User: What is the target?

Model: It is a DprA winged helix domain-containing protein from Hydrogenophaga, possibly just one domain of it. The binder is a nanobody.

User: Here are the sequences.

Target: MLYTKTPQAWSTLPHPDVLGREAHTVILMANGRRSLRELSLLIGSDVTDLAFELCESGYLQPAAPAAQEQLLNE

Starting nanobody: QVQLQESGGGLVQAGESLRLSCAASGGILSDHELGWFRQAPGKEREFVASILSKGVSEYAMDFVKGRFTISRDNSKNTLYLQMNSLKPEDTAVYYCAALPLDDPSPPHPGYLYWGQGTQVTVSS

Predicted complex (target, then binder):
Amino acid sequence: MLYTKTPQAWSTLPHPDVLGREAHTVILMANGRRSLRELSLLIGSDVTDLAFELCESGYLQPAAPAAQEQLLNE
Amino acid sequence: QVQLQESGGGLVQAGESLRLSCAASGGILSDHELGWFRQAPGKEREFVASILSKGVSEYAMDFVKGRFTISRDNSKNTLYLQMNSLKPEDTAVYYCAALPLDDPSPPHPGYLYWGQGTQVTVSS
């Protein structure tokens, strides 16, 4: 599953201290093209539970099926 | 690195419209997630609207919903914000922002790009 930013996440981008450094980094990098495995590898720690918490809190969302297909085919 | 330049701001009366432009140079906008932010005097910069690659998903905050439309023209490498039914509360410096889609690096000072901003002033 690929994740993208919600409007709530976009609102945090200029304010890196609102959610803390690791959460902010996950949000910056969640662009509909990176799996949780890729995010974890790039960040250097397992962010699976953090990404799930961000989804539950309304910061991240699954990429729309049509958008996911388009991003994967690029 | 991509450079962003906003234009189209100015002084208008309440109820009027403006279209802001954000032109990119040194890179291709379609390789980025894109958004508009604004900052009123004495306030923190706040999110207005964003658009995903190829315009499949767009989002706008409730305070501008129905009045502002984000769009882009990839052939002109330009992001737009159409602002209708402007209110004095919309007075702010408007910034475009971009995040690279394909940068594999962990975030660094240049990961989130900002333009220099364009002033929009709405008089009552």
């Amino acid at each position: 599953m690929l994740y993208t930013k919600t409007p709530q996440a976009w609102s945090t981008l200029p304010h890196p201290d609102v959610l803390g450094r690791e959460a902010h980094t996950v949000i910056l990098m969640a662009n509909g093209r990176r799996s949780l495995r890729e995010l974890s590898l790039l960040i250097g720690s397992d962010v699976t539970d953090l990404a799930f918490e961000l989804c539950e809190s309304g910061y991240l969302q699954p990429a729309a099926p049509a958008a996911q297909e388009q991003l994967l085919n690029e | 690195q991509v450079q962003l330049q906003e234009s189209g701001g100015g002084l208008v009366q309440a109820g009027e419209s403006l279209r802001l432009s954000c032109a990119a140079s040194g890179g291709i906008l379609s390789d980025h997630e894109l958004g508009w932010f604004r900052q009123a005097p004495g306030k923190e910069r706040e999110f207005v609207a964003s658009i995903l690659s190829k315009g499949v998903s767009e989002y706008a905050m409730d305070f501008v919903k129905g009045r502002f439309t984000i769009s882009r023209d990839n052939s002109k490498n330009t992001l737009y914000l159409q602002m209708n039914s402007l209110k004095p509360e919309d007075t702010a410096v408007y910034y475009c922002a971009a995040l690279p889609l394909d940068d594999p690096s962990p975030p660094h000072p240049g990961y989130l790009y900002w333009g220099q901003g364009t002033q929009v002033t709405v008089s009552s």

Where is the site?

Model: It spans the target's helical Pro7, Trp10, Leu13, Leu28 and Met29, strand residue Lys5, and loop residues including Pro14, His15, Asn31, Arg33 and Arg34. The nanobody meets it with all three CDR loops and framework residues such as Phe37, Phe47 and Trp114. Numbering runs sequentially along each chain, with no antibody scheme. All structures and outcomes here are computed, with each effect judged by a structure predictor's interface score and nothing measured in a lab.

User: Taking the start as the reference, what does tyrosine in place of the binder's Glu33 do?

Model: Predicted affinity is far lower. In CDR1, Glu33 forms a salt bridge with the target's Lys5 and lies against its Trp10 and Asn31. With tyrosine, the model cannot place the binder reliably. Lost charge pairing and added bulk are both plausible causes.

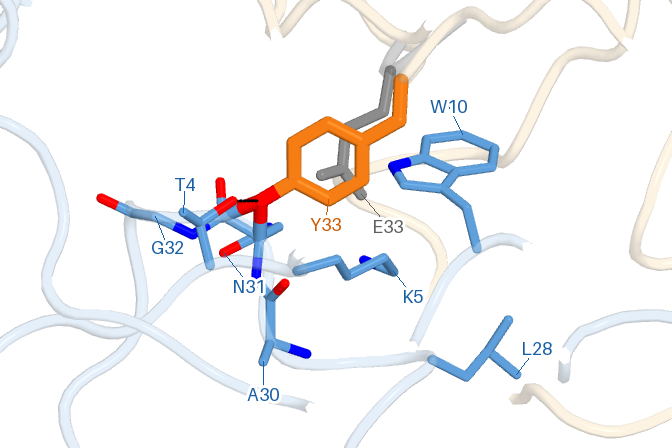
Tyrosine in place of Glu33 near the target's Lys5, Trp10 and Asn31, with the old side chain gray, the new one orange and target residues blue. Throughout, dashed lines are the polar contacts of just the one model drawn; the text follows the consensus of the predictions, so the two can differ.

User: What about glutamate in place of Gly35, isoleucine in place of Pro106 and proline in place of Leu112?

Model: This design is far inferior by the score, and its placement is uncertain. In the reference, CDR1's Gly35 grazes the target's Trp10, while in CDR3, Pro106 skims its Met29 and Leu42, and Leu112 rests on its Leu13. Crowding beside Trp10 or a distorted CDR3 could be responsible.

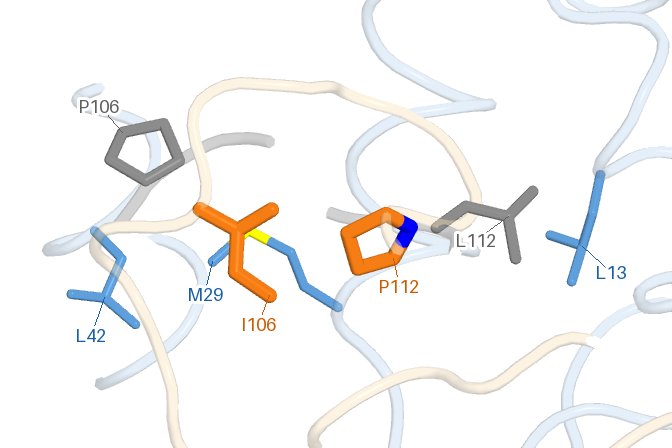
Proline in place of Leu112 and isoleucine in place of Pro106, overlaid on the reference pose near the target's Leu13, Met29 and Leu42.

User: And serine in place of Tyr59?

Model: Predicted affinity is essentially unchanged. This CDR2 position loses its hydrogen bond to the target's Gln61 but still touches its Pro7, suggesting that the ring and that bond are dispensable.

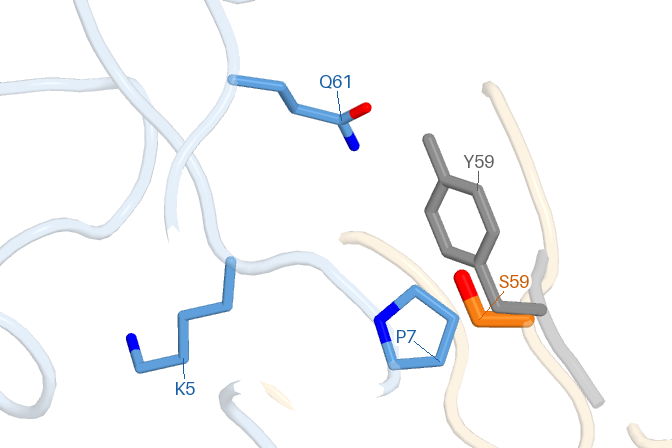
Serine in place of Tyr59, with the target's Lys5, Pro7 and Gln61.

User: How does isoleucine in place of Leu99 fare?

Model: The modelled interface improves, and this becomes the reference. Leu99, in CDR3, lies against the target's Lys5, whereas isoleucine meets its Trp10 and Leu28. Branching closer to the backbone seems to bring the hydrophobic side chain to better-suited partners, even though the binder's Tyr111 loses its hydrogen bond to the target's Arg34.

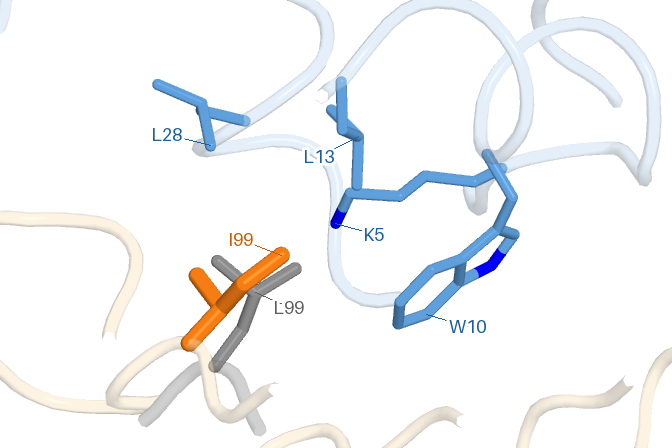
Isoleucine in place of Leu99, among the target's Lys5, Trp10, Leu13 and Leu28.

User: With Ile99 kept, what of arginine in place of Leu52, glutamine in place of Leu101 and valine in place of Leu112?

Model: By the model, it is about as likely to bind, so the reference stays. CDR2's Leu52 hardly reaches the target, while arginine hydrogen-bonds to its Thr4 and pairs with its Glu69. However, CDR3 position 101 loses its backbone hydrogen bonds to the target's Asn31 and Arg34. Val112 gives up the target's Leu13, which the binder's Phe37 and Ile99 now contact. Gains and losses may cancel.

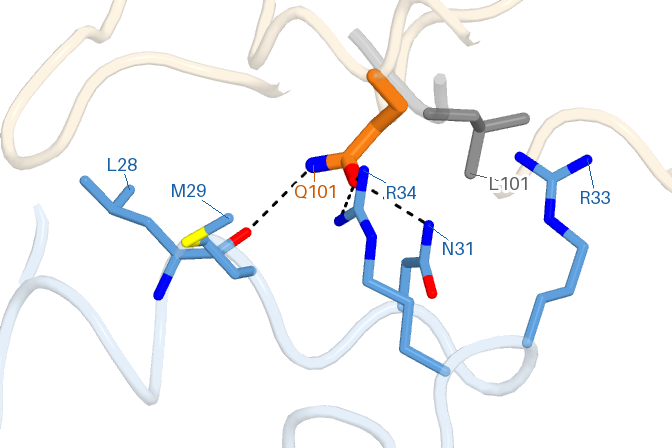
Glutamine in place of Leu101, near the target's Asn31, Arg33 and Arg34.

User: What happens with asparagine in place of Gly35, asparagine in place of Lys54 and glutamate in place of Asp102?

Model: The modelled interface deteriorates sharply, leaving no trustworthy arrangement. In the reference, CDR2's Lys54 forms a salt bridge with the target's Glu74, and CDR3's Asp102 forms one with its Arg33. Either could be disturbed, and position 35 again gains a side chain beside the target's Trp10. The effects cannot be separated.

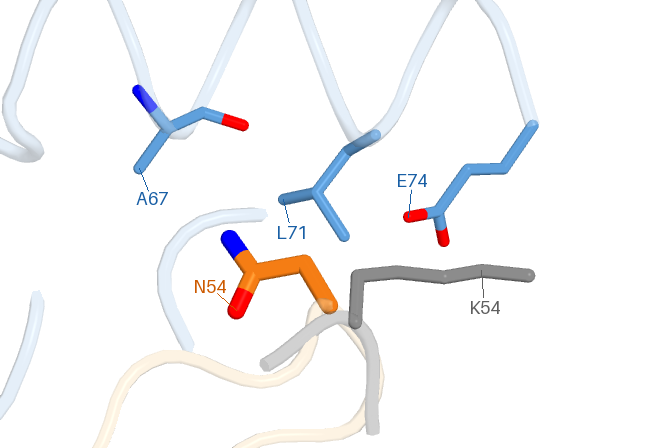
Asparagine in place of Lys54, overlaid on the reference pose near the target's Ala67, Leu71 and Glu74.

User: How about aspartate in place of Glu33, asparagine in place of Lys54 and proline in place of Leu101?

Model: Predicted affinity is lower. Asp33 keeps the charge but loses the salt bridge to the target's Lys5, perhaps because it is shorter. Asn54 loses the target's Glu74. Pro101, lacking a backbone NH, keeps the hydrogen bond to the target's Arg34 but not to its Asn31. The binder moves, and new hydrogen bonds to the target's Arg33 and Arg21 apparently do not compensate.

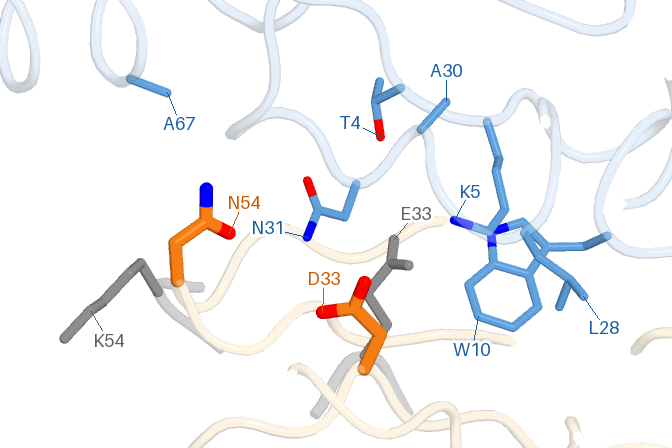
Aspartate in place of Glu33 and asparagine in place of Lys54, with the target's Lys5, Trp10, Asn31 and Ala67.

User: And tyrosine in place of Leu52?

Model: It is level with the reference by the score. Leucine only brushes the target's Thr4 and Asn31, while tyrosine rests on Thr4 and hydrogen-bonds to the target's Trp10 and Lys5 backbone. The contacts do not explain why this brings no gain.

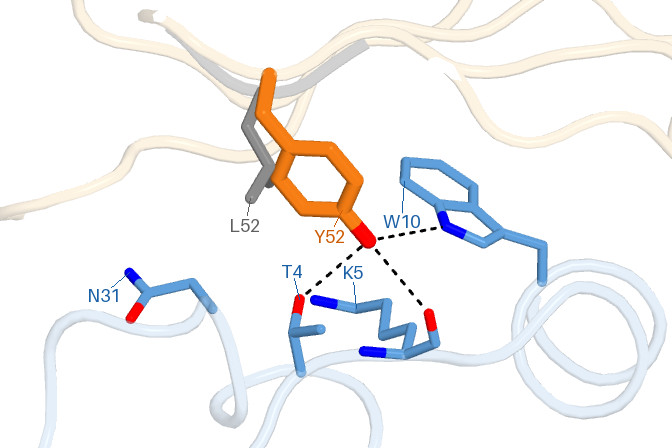
Tyrosine in place of Leu52, beside the target's Thr4, Lys5, Trp10 and Asn31.

User: What about phenylalanine in place of Ser50, phenylalanine in place of Leu101 and arginine in place of Pro106?

Model: This design is much less likely to bind, by the model. CDR2's Ser50 touches and hydrogen-bonds to the target's Trp10, whereas phenylalanine meets its Leu28 in a displaced complex. Phe101 loses the backbone bonds to the target's Asn31 and Arg34, and Arg106 finds no lasting partner. The rings may be too bulky for the original fit, though neither is isolated.

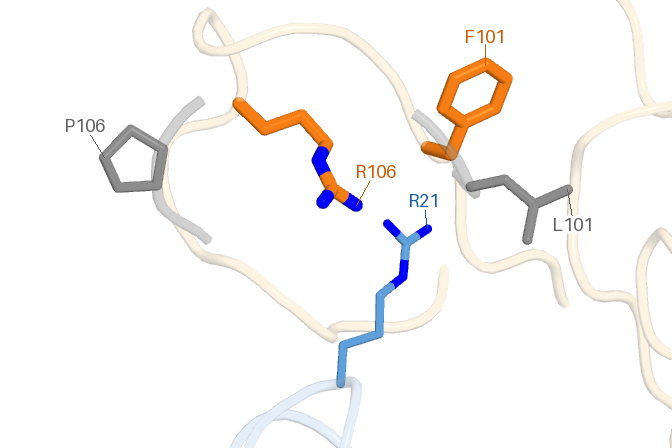
Phenylalanine in place of Leu101 and arginine in place of Pro106 near the target's Arg21, with the old binder overlaid on the new pose.

User: What does the model make of phenylalanine in place of Glu33, aspartate in place of Pro104 and phenylalanine in place of Tyr111?

Model: Predicted affinity is far lower, and the binder has no dependable placement. In the reference CDR3, Pro104 grazes the target's Leu42 and Tyr111 leans on its Leu28. Those mutations may contribute, but an aromatic ring at 33 again removes the charge that pairs with the target's Lys5, echoing the tyrosine result.

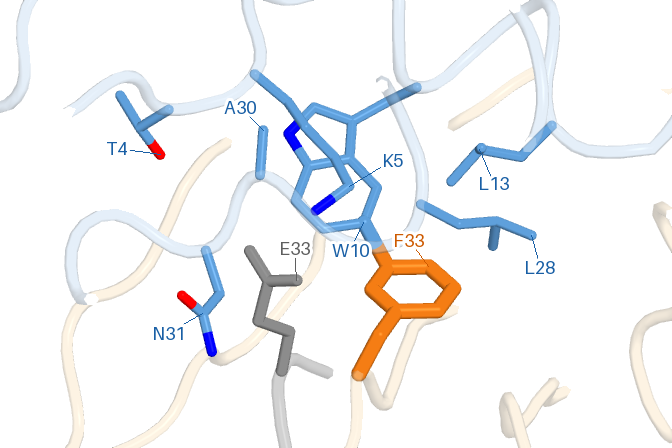
Phenylalanine in place of Glu33, near the target's Lys5, Trp10 and Asn31.

User: And glutamate in place of Asp103?

Model: The modelled interface holds steady. Either acid at this CDR3 position only skims the target's Arg34, so the extra length seems to offer little. The binder's Tyr111 leaves the target's Leu28 without evident cost.

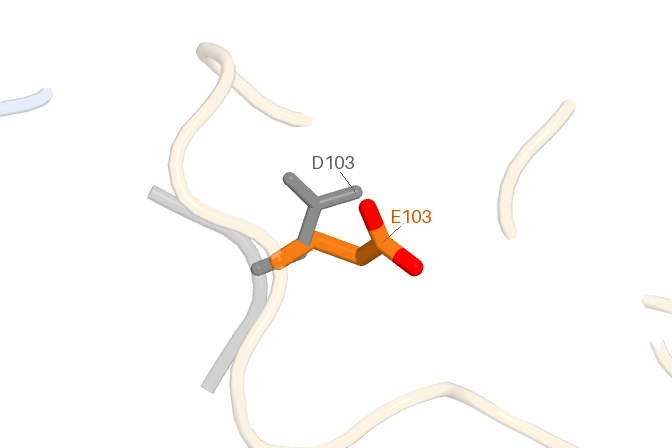
Glutamate in place of Asp103, with no target residue close enough to draw.

User: How about phenylalanine in place of Tyr59, methionine in place of Asp102 and isoleucine in place of Pro104?

Model: It is neither superior nor inferior by the score. The binder shifts somewhat, with positions 59 and 104 still only brushing the target's Pro7 and Leu42, respectively. Methionine loses the salt bridge to the target's Arg33, which suggests that this pairing is not essential.

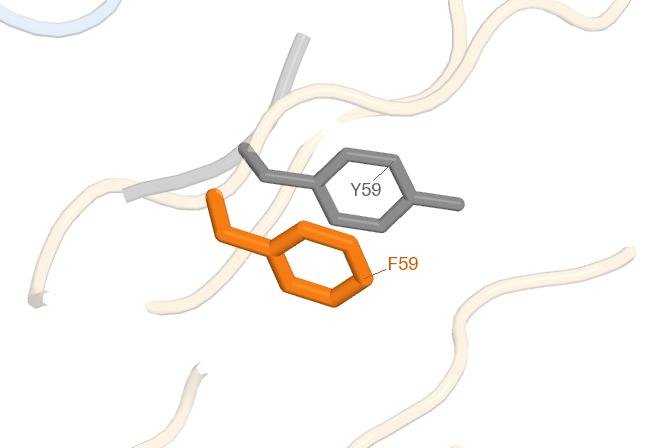
Phenylalanine in place of Tyr59, with no target residue within drawing range.

User: What does glycine in place of His108 do?

Model: Predicted affinity stays about the same. Neither residue at this CDR3 position keeps a consistent contact with the target, so there is probably little to lose.

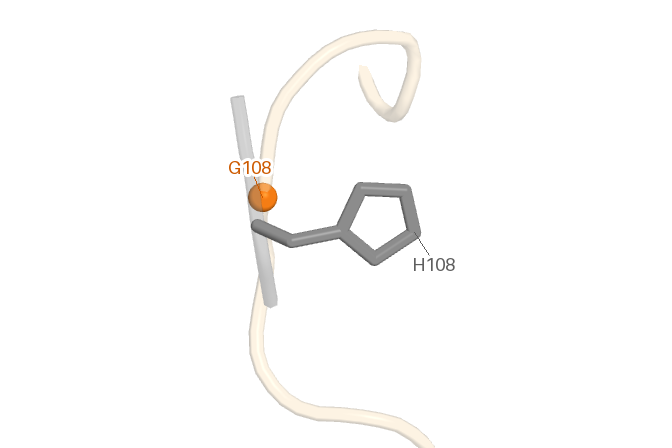
Glycine in place of His108, with no target residue near enough to show.

User: And isoleucine in place of Ser50?

Model: The design is inferior by the score. Isoleucine still touches the target's Trp10 but cannot hydrogen-bond to it as serine does, although the binder's Tyr111 regains its bond to the target's Arg34. Together with the phenylalanine design, this suggests that position 50 suits a small polar side chain.

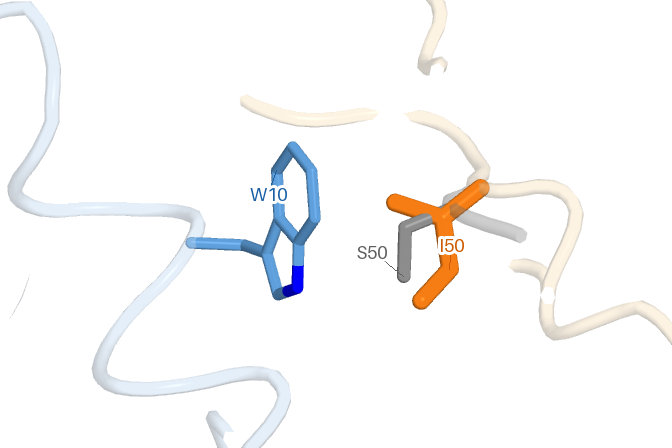
Isoleucine in place of Ser50, beside the target's Trp10.

User: How does glutamine in place of Glu58 fare?

Model: Predicted affinity is higher, making this the new reference. Glu58, in CDR2, touches the target's Pro7 and hydrogen-bonds to its Gln61. Glutamine keeps Pro7, adds the target's Thr6 and bonds instead to its Lys5 backbone. The neutral amide can donate a hydrogen bond, unlike a carboxylate, which may explain the gain. Nearby, the binder's Leu52 settles against the target's Trp10, and its Ser53 bonds to the target's Asn31 backbone.

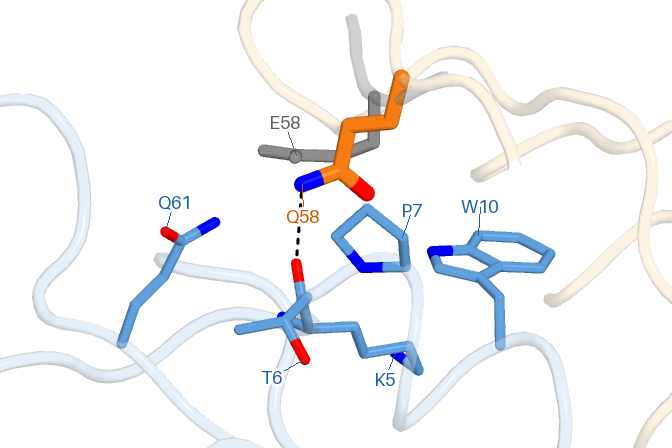
Glutamine in place of Glu58, with the target's Lys5, Thr6, Pro7, Trp10 and Gln61.

User: With Ile99 and Gln58 kept, what about arginine in place of Pro109?

Model: By the model, binding is about equally likely. Proline at this CDR3 position has no stable partner, while arginine lies along the target's Met29 and Leu42 and hydrogen-bonds to the backbone of its Leu42 and Ile43. The binder's Asp102 loses its salt bridge to the target's Arg33, possibly offsetting that.

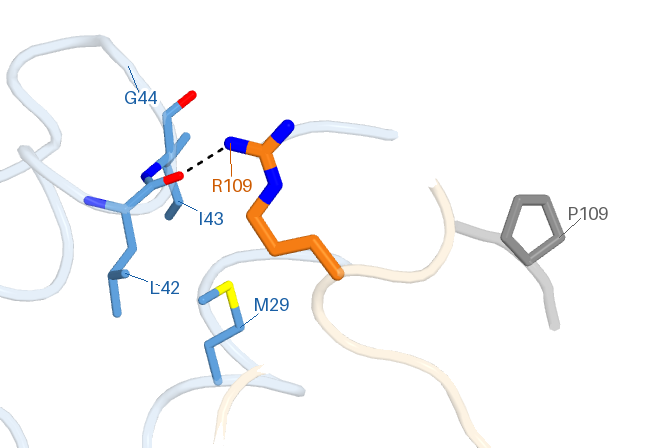
Arginine in place of Pro109 near the target's Met29, Leu42 and Ile43, with the old binder overlaid on the new pose.

User: And valine in place of Leu34?

Model: The modelled interface shows no real change. Both hydrophobic residues at this CDR1 position make only glancing contact with the target's Trp10, so their size probably matters little here.

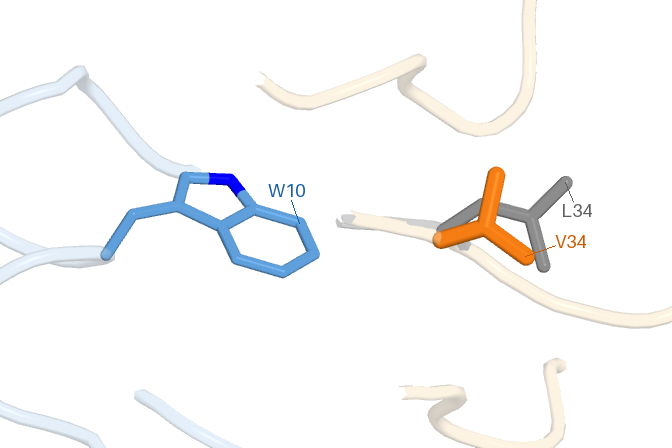
Valine in place of Leu34, near the target's Trp10.

User: What about valine in place of Leu34, glycine in place of His108 and arginine in place of Pro109 together?

Model: This design is superior by the score and becomes the reference, although each mutation alone was neutral, with glycine tested on an earlier reference. Val34 still grazes the target's Trp10. Positions 108 and 109, previously without steady contacts, now lightly touch its Thr25 and Met29, and Gly108 also skims its Leu42 and Ile43. The binder's Asp103 gains contact with Met29, while its Asp102 loses the target's Arg33. Adding glycine and removing proline may let CDR3 settle differently, but these faint contacts do not fully explain the gain.

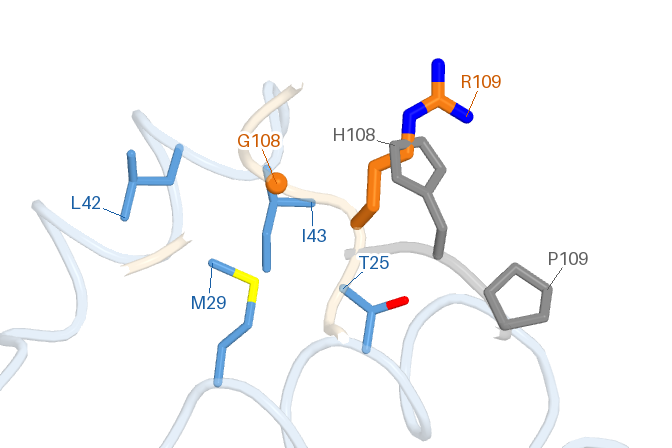
Glycine in place of His108 and arginine in place of Pro109 near the target's Thr25, Met29, Leu42 and Ile43, with the old binder overlaid on the new pose.

User: On that reference, what does arginine in place of Gly35 do?

Model: Predicted affinity is much lower, and the model finds no convincing placement. Glycine sits just beside the target's Trp10, probably leaving no room for a long side chain. Crowding would also fit the designs carrying glutamate or asparagine here, though only arginine is tested alone.

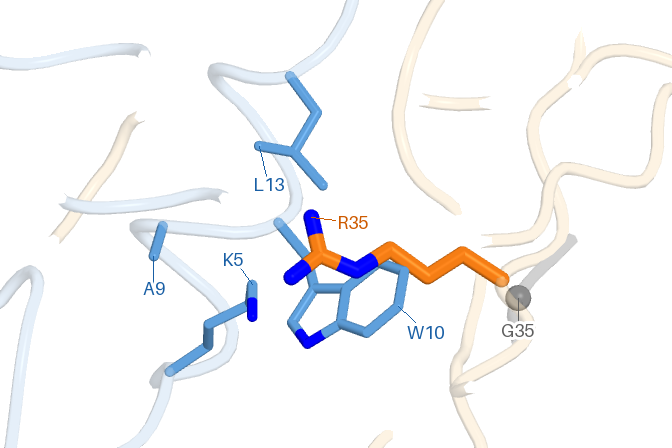
Arginine in place of Gly35, overlaid on the reference pose near the target's Lys5, Ala9, Trp10 and Leu13.

User: Which design is best overall?

Model: The one carrying Val34, Gln58, Ile99, Gly108 and Arg109. It is far superior to the start by the score, and its interface is predicted with confidence.

Final nanobody: QVQLQESGGGLVQAGESLRLSCAASGGILSDHEVGWFRQAPGKEREFVASILSKGVSQYAMDFVKGRFTISRDNSKNTLYLQMNSLKPEDTAVYYCAAIPLDDPSPPGRGYLYWGQGTQVTVSS

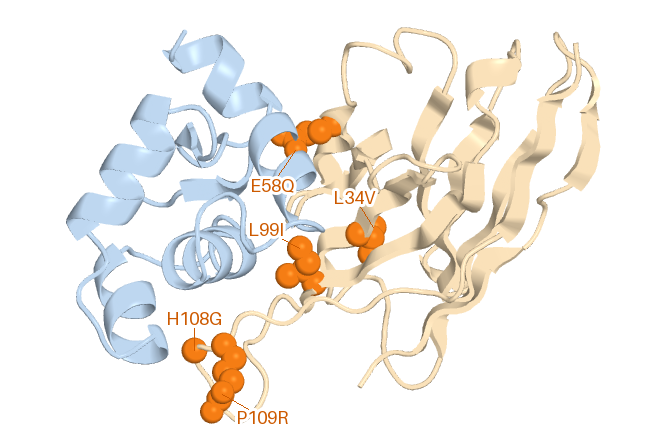
The whole final complex, with the target pale blue, the binder pale orange and side chains that differ from the start as orange spheres.

User: What does this target want from a binder?

Model: The predictions favor a close fit around the target's Trp10. On the binder, that means glycine at 35, a small hydrogen-bonding serine at 50, and hydrophobic isoleucine at 99, which also reaches the target's Leu28. They favor glutamate at 33 for the target's Lys5 side chain and glutamine at 58 for its backbone.

Around that core, the binder's Phe37, Phe47 and Trp114 cover the target's Pro7, Trp10 and Pro14, though they are never varied. The binder's Leu101 bonds through its backbone to the target's Asn31 and Arg34, and its Leu112 covers the target's Leu13 and Leu28. Val34, Gly108 and Arg109 are favored as a set, while binder positions 52, 59 and 103 tolerate the substitutions tried.

The predictions argue against aromatic or, less certainly, shorter residues at 33, added bulk at 35, and larger hydrophobic residues at 50. Extra hydrogen bonds at the edges of the site do not by themselves ensure higher predicted affinity.